# Fitting a nanobody to a Kribbella phosphoribosyltransferase family protein

The target was a phosphoribosyltransferase family protein from Kribbella, possibly just one domain of it. The binder was a 112-residue nanobody. All structures and binding effects described here were computed, and none was measured.

Target sequence: MLRALGPALAGLYDEVPTVVLGPVSRGSLVGALTAAAVGVGFVEMRRDAWPATDSDRWVMCTTGPDYRDRHVVFGFRRDLIQGGDRVLLVDDWVDTGATALAGRALVEACGARWIGAACIVDGLTEPRLRHELPVRALLDVRRL

Starting nanobody: EVQLVESGGGLVQAGGSLRLSCVASGITIDGKSMAWYRQPPGNERDWVATIIYDFLVYADSVKGRFTVSRDNAKNTLYLQMNSLEPEDTATYYCWDFRNKIWGQGTLVTVSS

The predicted pose of the binder on its target:
């Protein structure tokens, strides 16, 4: 199972990434497996409300308030994704799409090309995002 | 012809507020991925905020001070800027990710 996960996730898209982006925490595992399967670098997208590092070396964003008036800070080091890169985000589960939207915004802020989000389970609550992000998954909760 | 026209810039004292507008023509902005960028004098263009459908993401440097919204009836994207600081001095641009179109920009100058 685990050896097949990376190739399967990468195969959800025809476009070959130059970088795989994986959100902490479980996205780090499946993202690293996918990066290894493609033979490209892996970048971890950190979720850090208490930045302990020099923030001018990071590209960071804050999501707008959700229905619980909560903000989440996402980021990665700015020098890890360059303007010529093609980036695939890989996560285990997508529900609201907020993590993938943050990843897209950061990738595009670096001037890089966003391919899309690949995940194990598509539990998207907003169906329009499936096409517009896009999101592709190995398993779709809707088909149960 | 797709065009984006920014307005609302000006001179403001630190701590003040401004509301920028980006009027689109030739496209409908409803549901589209749109962004605000800014270019400080002598520097590269920096990302400020992105809106996709109802989802908003902000650069860490403007969180809690800037708010993006859109009025689909007026085909207009807004940037409400509060608690302005001298570091916010820049030309502000709106950006359409699909058509890869910039507006002409609007200058915001924040005096100390």
């Amino acid at each position: 199972m685990l050896r097949a996960l990376g190739p399967a996730l990468a195969g959800l898209y025809d476009e070959v990434p130059t970088v795989v982006l994986g959100p902490v925490s479980r996205g780090s595992l499946v993202g690293a497996l996918t990066a290894a399967a493609v033979g490209v670098g892996f970048v971890e997208m950190r979720r850090d409300a208490w930045p302990a590092t020099d923030s001018d070396r990071w590209v960071m964003c804050t999501t707008g308030p959700d229905y619980r008036d909560r903000h989440v800070v996402f980021g990665f080091r700015r020098d890890l994704i360059q303007g010529g890169d093609r980036v695939l985000l890989v996560d285990d589960w997508v529900d609201t799409g907020a993590t993938a939207l943050a990843g897209r915004a950061l990738v595009e802020a670096c001037g890089a090309r966003w391919i899309g989000a690949a995940c194990i389970v598509d539990g998207l609550t907003e169906p329009r995002l499936r096409h517009e992000l896009p999101v592709r998954a190995l398993l779709d909760v809707r088909r149960l | 012809e797709v065009q984006l026209v920014e307005s609302g810039g000006g001179l403001v004292q630190a701590g003040g507020s401004l509301r920028l507008s980006c009027v689109a023509s030739g496209i409908t902005i409803d549901g589209k991925s749109m962004a605000w960028y800014r270019q400080p004098p002598g520097n590269e263009r920096d990302w400020v905020a992105t809106i996709i459908y109802d989802f908003l993401v902000y650069a860490d440097s403007v969180k809690g001070r800037f708010t993006v919204s859109r009025d689909n009836a007026k085909n207009t994207l807004y940037l409400q800027m509060n608690s302005l600081e001298p570091e916010d001095t820049a030309t502000y641009y709106c950006w359409d990710f699909r058509n890869k179109i910039w507006g002409q920009g609007t200058l915001v100058t924040v005096s100390s």

Residues are numbered sequentially along each chain, not by an antibody convention.

The site on the target combined a strand and loop (M60 to G64), a helix bearing L101, R104, A105 and E108, and a patch around R128, L129 and E132. The starting nanobody met it mainly through CDR2, helped by framework residues W47, D60 and K63 and by F97 in CDR3. Each mutant was made from the running best and compared with it.

## 1. Mutant Y58->G

The nanobody's Y58, in CDR2, formed a backbone-to-backbone hydrogen bond with target T62. In terms of predicted binding, Y58->G was neither a gain nor a loss.

Glycine kept that bond, and nanobody D60 gained a hydrogen bond to T62. A main-chain contact needs no particular side chain, which probably explains why the ring was dispensable. The starting design remained the running best.

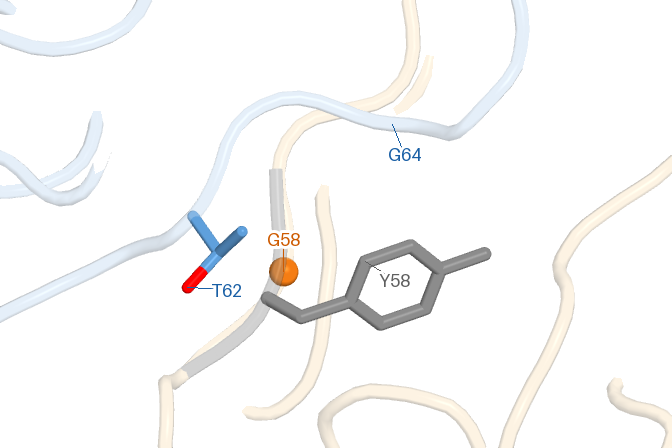
Y58->G beside target T62 and G64, with the old side chain gray, the new one orange and target residues blue, as in all the close-ups. In every panel, a dashed line is a polar contact in that particular model; the discussion ignores those that don't recur across predictions.

## 2. Mutant Y53->T

Y53, also in CDR2, lay against target R128, L129 and E132. Checked in silico, Y53->T looked like a downgrade.

The mutant could not be placed on the target with confidence. Threonine is short and partly polar, so it may have failed to cover L129 and the hydrocarbon stems of its charged neighbours. Tyrosine stayed.

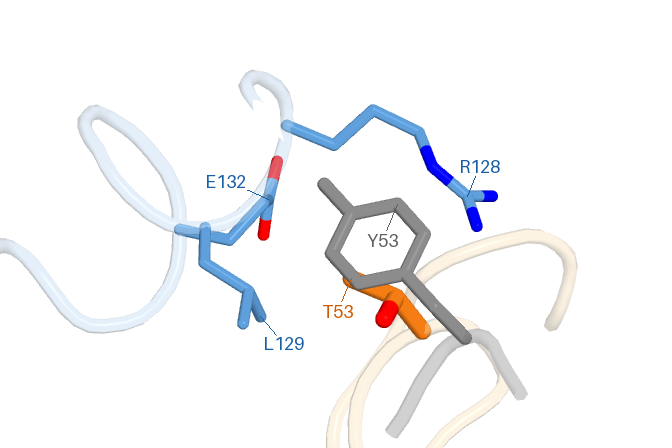
Y53->T with target R128, L129 and E132.

## 3. Mutant F55->E and F97->I

F55 in CDR2 rested on target L101 and L129, while F97 in CDR3 rested on target E108. Predicted affinity for the double mutant went down.

No reliable binding arrangement emerged. Burying a carboxylate between two leucines would be costly, but the two replacements came together and either could have been responsible. Both were dropped.

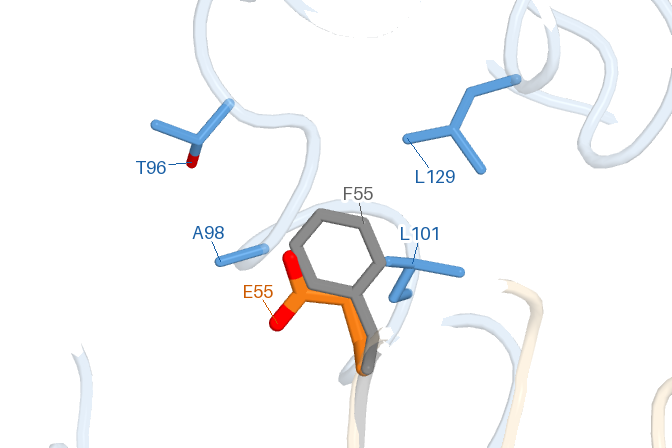
F55->E, overlaid on the earlier design's pose, with target T96, A98, L101 and L129.

## 4. Mutant Y53->L

Here the tyrosine lying against target R128, L129 and E132 became leucine. The replacement was predicted to make the nanobody a more potent binder.

L53 kept R128 and L129 and traded E132 for E126, while nanobody I52 gained contact with target R104. Leucine is longer and greasier than threonine, and seemingly covered the patch while fitting more comfortably than tyrosine. This mutant became the running best.

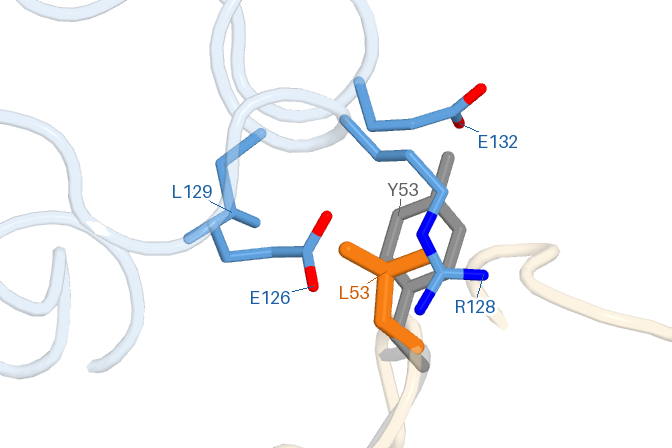
Y53->L among target E126, R128, L129 and E132.

## 5. Mutant I52->L

I52 in CDR2 now touched target L101 and R104. For predicted binding, I52->L came out level with the running best.

L52 left R104 and contacted L101, L129, E132 and L133. Nanobody K32 also formed a salt bridge with target E132, and F55 reached target T96. The extra contacts brought no advantage, suggesting that either isomer filled the space adequately. Isoleucine was retained.

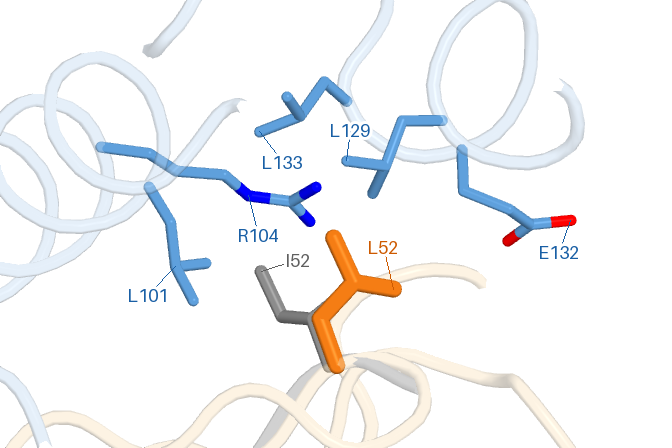
I52->L with target L101, R104, L129, E132 and L133.

## 6. Mutant S33->P and F55->L

S33 in CDR1 only grazed target R104, and F55 sat against target L101. In silico, this pair of replacements looked like a severe downgrade.

The mutant had no trustworthy placement. Proline restricts the backbone and removes both its amide hydrogen and serine's hydroxyl, so it may have distorted the end of CDR1. This mutant alone could not separate that from the effect of leucine, and neither was kept.

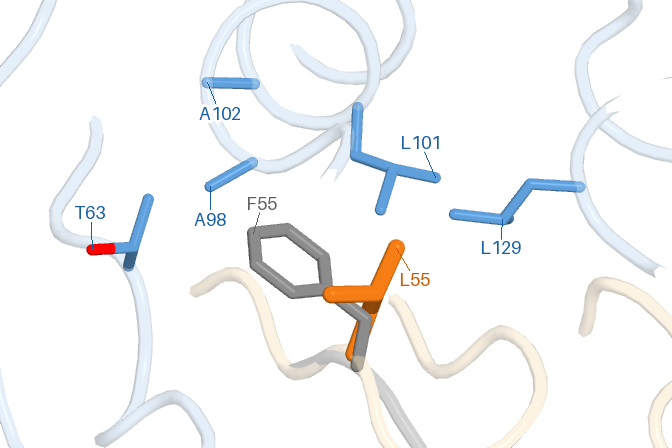
F55->L, overlaid on the earlier design's pose, with target T63, A98, L101, A102 and L129.

## 7. Mutant G31->L

G31 in CDR1 made only glancing contact with target E132. Predicted affinity for G31->L fell sharply.

No dependable pose was found, and such a faint original contact does not explain the loss. The loop may have needed a shape that accommodates leucine poorly. Glycine stayed.

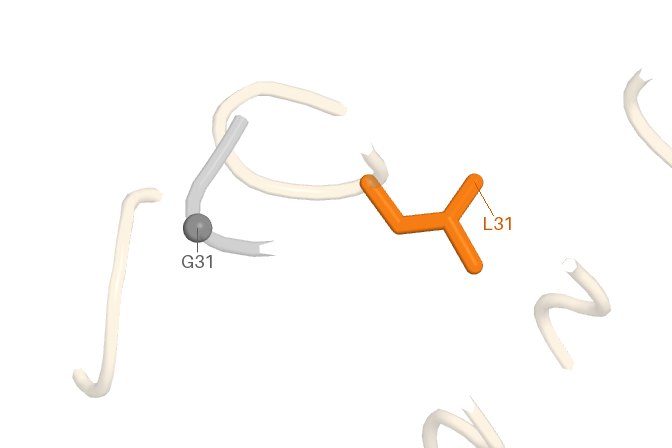
G31->L, overlaid on the earlier design's pose, with no target residue near enough to be drawn.

## 8. Mutant I52->F

I52, still against target L101 and R104, was replaced by an aromatic residue. The model made the nanobody far less potent at binding.

Its position on the target became uncertain. Since leucine had been tolerated, the likely problem was size and shape: a rigid ring may not fit where a branched aliphatic chain does. The replacement was discarded.

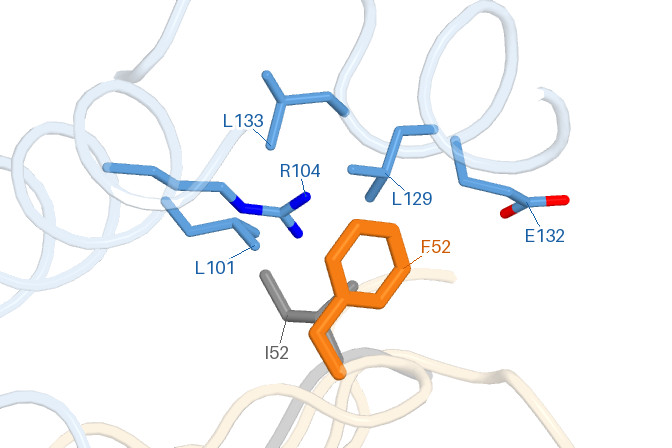
I52->F with target L101, R104, L129, E132 and L133.

## 9. Mutant T50->I

T50 in CDR2 brushed target A105. In terms of predicted binding, T50->I was a large step backward.

The complex could no longer be modelled confidently. Isoleucine might seem a natural partner for alanine, but its extra bulk may have crowded the helix, or threonine's hydroxyl may have supported the nanobody's own structure. Threonine stayed.

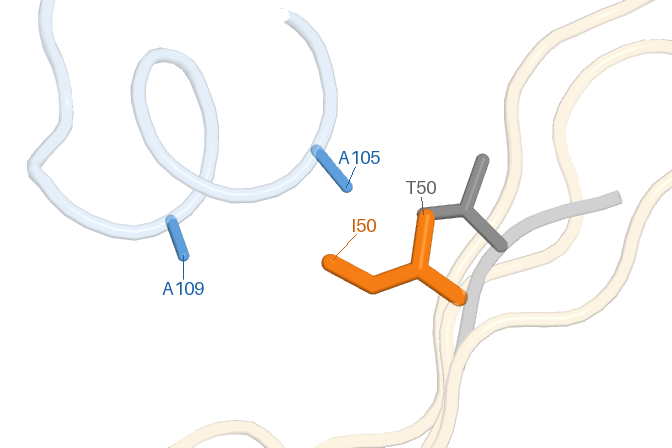
T50->I opposite target A105 and A109.

## 10. Mutant T28->D

T28 in CDR1 had no consistent contact with the target. Computationally, T28->D looked like a wash.

Aspartate found no lasting partner either, so the new charge probably just faced solvent. The running best was unchanged.

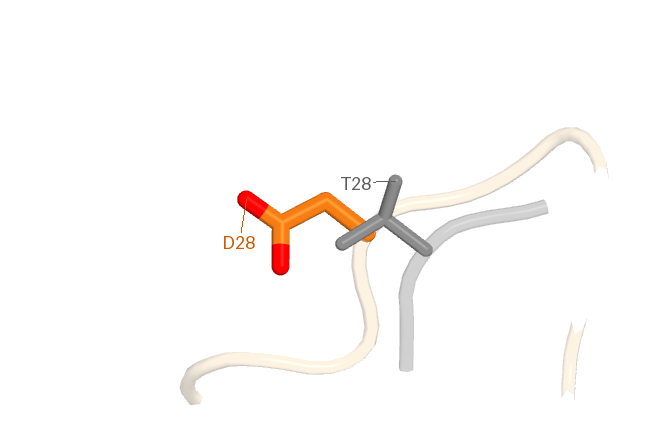
T28->D, with no target residue near enough to be drawn.

## 11. Mutant F55->L and R98->S

F55 lay against target L101, and R98 in CDR3 formed a salt bridge with target E132. Predicted affinity for the double mutant went up.

L55 nestled against G97, A98, L101 and L129, while S98 only skimmed E132. Nanobody S33 gained a hydrogen bond to target R104, and I52 shifted from R104 to L129. Leucine may have fitted this hydrophobic hollow more closely, although neither replacement was tested alone. Its presence here also made proline the likelier culprit in mutant 6. Both replacements entered the running best.

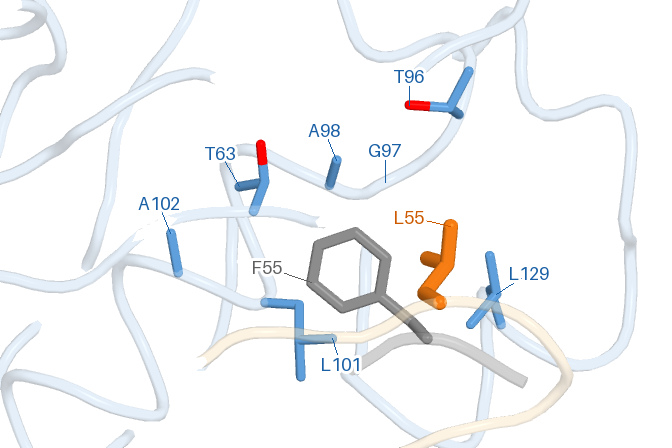
F55->L with target residues including G97, A98, L101 and L129.

## 12. Mutant D30->T and L53->F

D30 in CDR1 made a backbone hydrogen bond to target R128, and L53 covered target E126, R128 and L129. Together, the replacements left the nanobody neither more nor less potent in the prediction.

T30 lost steady contact, whereas F53 kept leucine's partners and added E132. The patch apparently accepted another large nonpolar side chain, though a gain and a loss could have cancelled. Neither was carried forward.

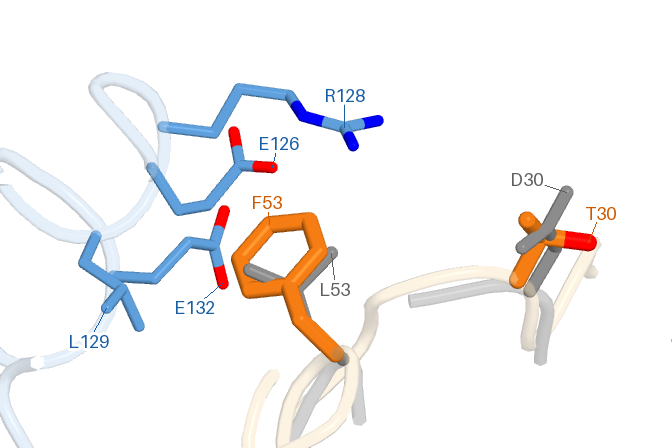
L53->F and D30->T with target E126, R128, L129 and E132.

## 13. Mutant L55->K and F97->N

L55 occupied the hollow formed by target G97, A98, L101 and L129, and F97 now only brushed target R104 and E108. For predicted binding, the pair was a major setback.

No convincing pose remained. As in mutant 3, a charge had been placed in a hydrophobic spot, a plausible cause. However, position 97 had changed both times too, so the blame stayed unresolved. Both replacements were dropped.

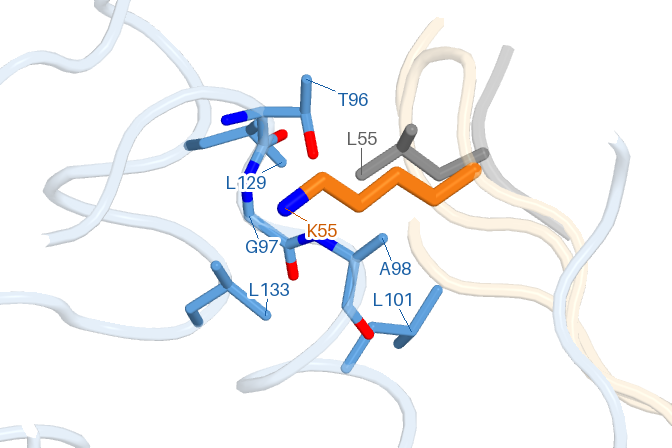
L55->K, overlaid on the earlier design's pose, with target residues including G97, A98, L101 and L129.

## 14. Mutant F97->R

This time F97, with its light contacts to target R104 and E108, was replaced alone. In silico, F97->R looked like a major upgrade.

R97 formed a salt bridge with E108 and lay against R104. That brought two positive charges close together, but arginines can stack their flat guanidinium groups, especially with an acid nearby. The salt bridge probably outweighed any repulsion. This became the running best.

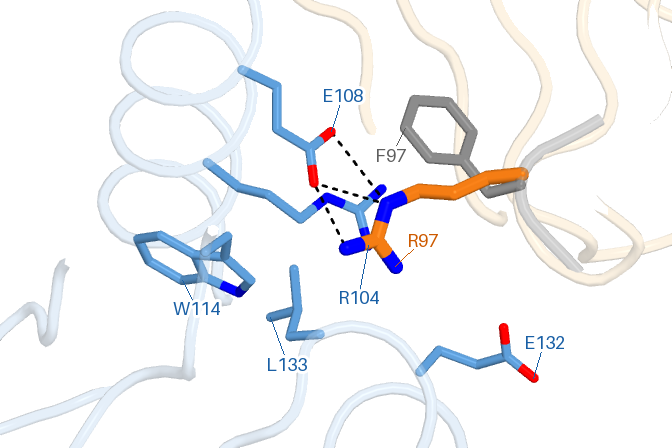
F97->R with target R104, E108, W114, E132 and L133.

## 15. Mutant S98->K

S98 made only marginal contact with target E132. Predicted affinity for S98->K stayed about the same.

Lysine held no steady contact and did not restore the salt bridge that arginine once made. A flexible, exposed charge may gain little by leaving water. Serine remained.

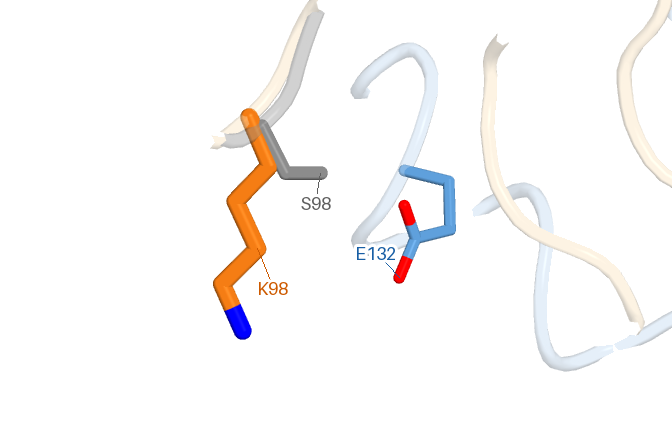
S98->K near target E132.

## 16. Mutant V57->Y

V57 in CDR2 was tucked against target C61, L101 and A102. V57->Y was predicted to render the nanobody much less potent at binding.

The mutant could not be positioned reliably. Valine sat where the target's strand meets its helix, and tyrosine was probably too large, perhaps prying apart the backbone bonds on either side. Valine was kept.

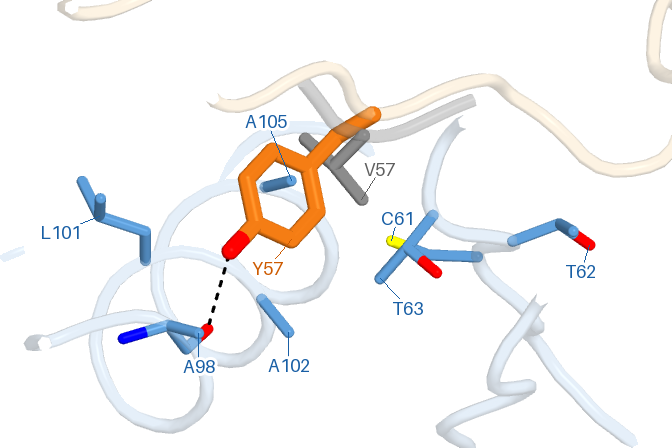
V57->Y with target residues including C61, L101, A102 and A105.

## 17. Mutant G31->D

G31 now just grazed target R128. In terms of predicted binding, G31->D was neither a gain nor a loss.

D31 lightly touched R128 and E132 without forming a salt bridge. Glycine was evidently not essential, so leucine's earlier failure may have reflected its bulk or hydrophobicity. The running best stood.

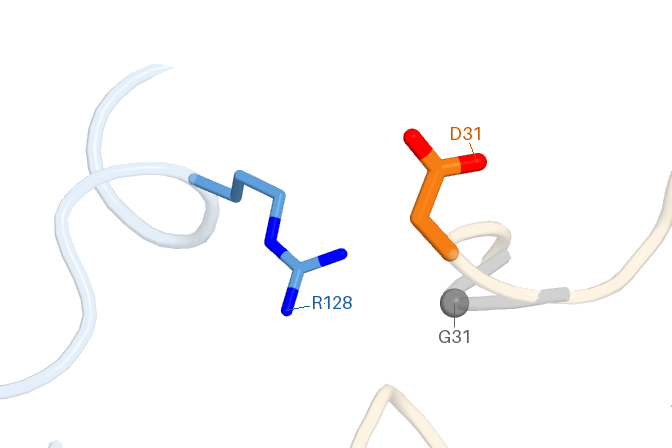
G31->D near target R128.

## 18. Mutant I52->N and L56->V

I52 contacted target L101, L129 and E132, while L56 in CDR2 formed a backbone-to-backbone hydrogen bond with target G64. Computationally, the pair looked like a steep downgrade.

The nanobody shifted on the target. N52 had no stable partner, and V56 lost the G64 bond and merely brushed T62. Asparagine may have removed a hydrophobic anchor, or valine may have disturbed the backbone pairing; the two effects could not be separated. Neither replacement was kept.

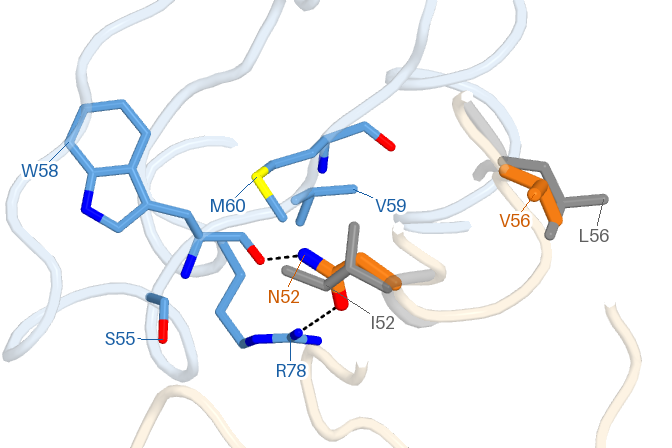
I52->N and L56->V, with the old binder overlaid on the new pose beside target S55, W58, V59, M60 and R78.

## What this target wants from a binder

The best design overall was mutant 14, carrying Y53->L, F55->L, F97->R and R98->S. It was predicted to bind far better than the starting nanobody, with a confidently modelled interface.

Final nanobody: EVQLVESGGGLVQAGGSLRLSCVASGITIDGKSMAWYRQPPGNERDWVATIILDLLVYADSVKGRFTVSRDNAKNTLYLQMNSLEPEDTATYYCWDRSNKIWGQGTLVTVSS

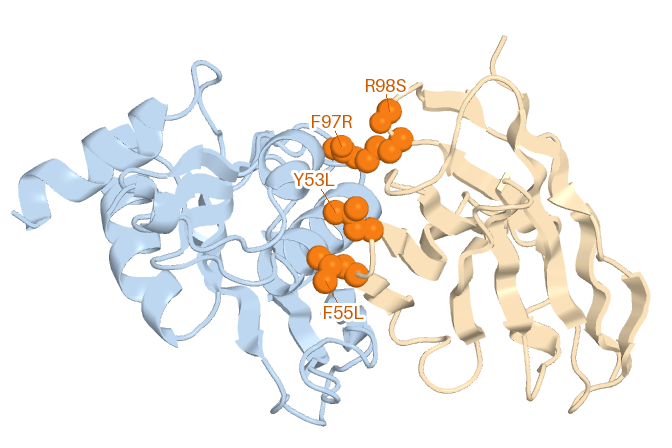
The whole final complex, with the target pale blue, the nanobody pale orange and side chains that differ from the start shown as orange spheres.

The predictions favored a nanobody whose backbone at L56, Y58 and D60 paired with target G64, T62 and M60, with no need for a side chain at 58. Framework W47 rested on target C61, A105 and A109, and K63 on T62, though neither was varied.

Beside that pairing, they favored medium aliphatic side chains around target L101 and L129: isoleucine or leucine at 52, leucine at 53 and 55, and valine at 57. Position 53 also appeared to accept phenylalanine. At the polar edge, the clearest single gain came from arginine at 97, reaching target E108, while S33 hydrogen-bonded to target R104. New charges at nanobody positions 28, 31 and 98 added nothing.

The predictions argued against aromatic rings at 52 and 57, isoleucine at 50, threonine at 53 and leucine at 31. Charges at 55, proline at 33, asparagine at 52 and valine at 56 were also suspect, but each was tested only alongside another replacement.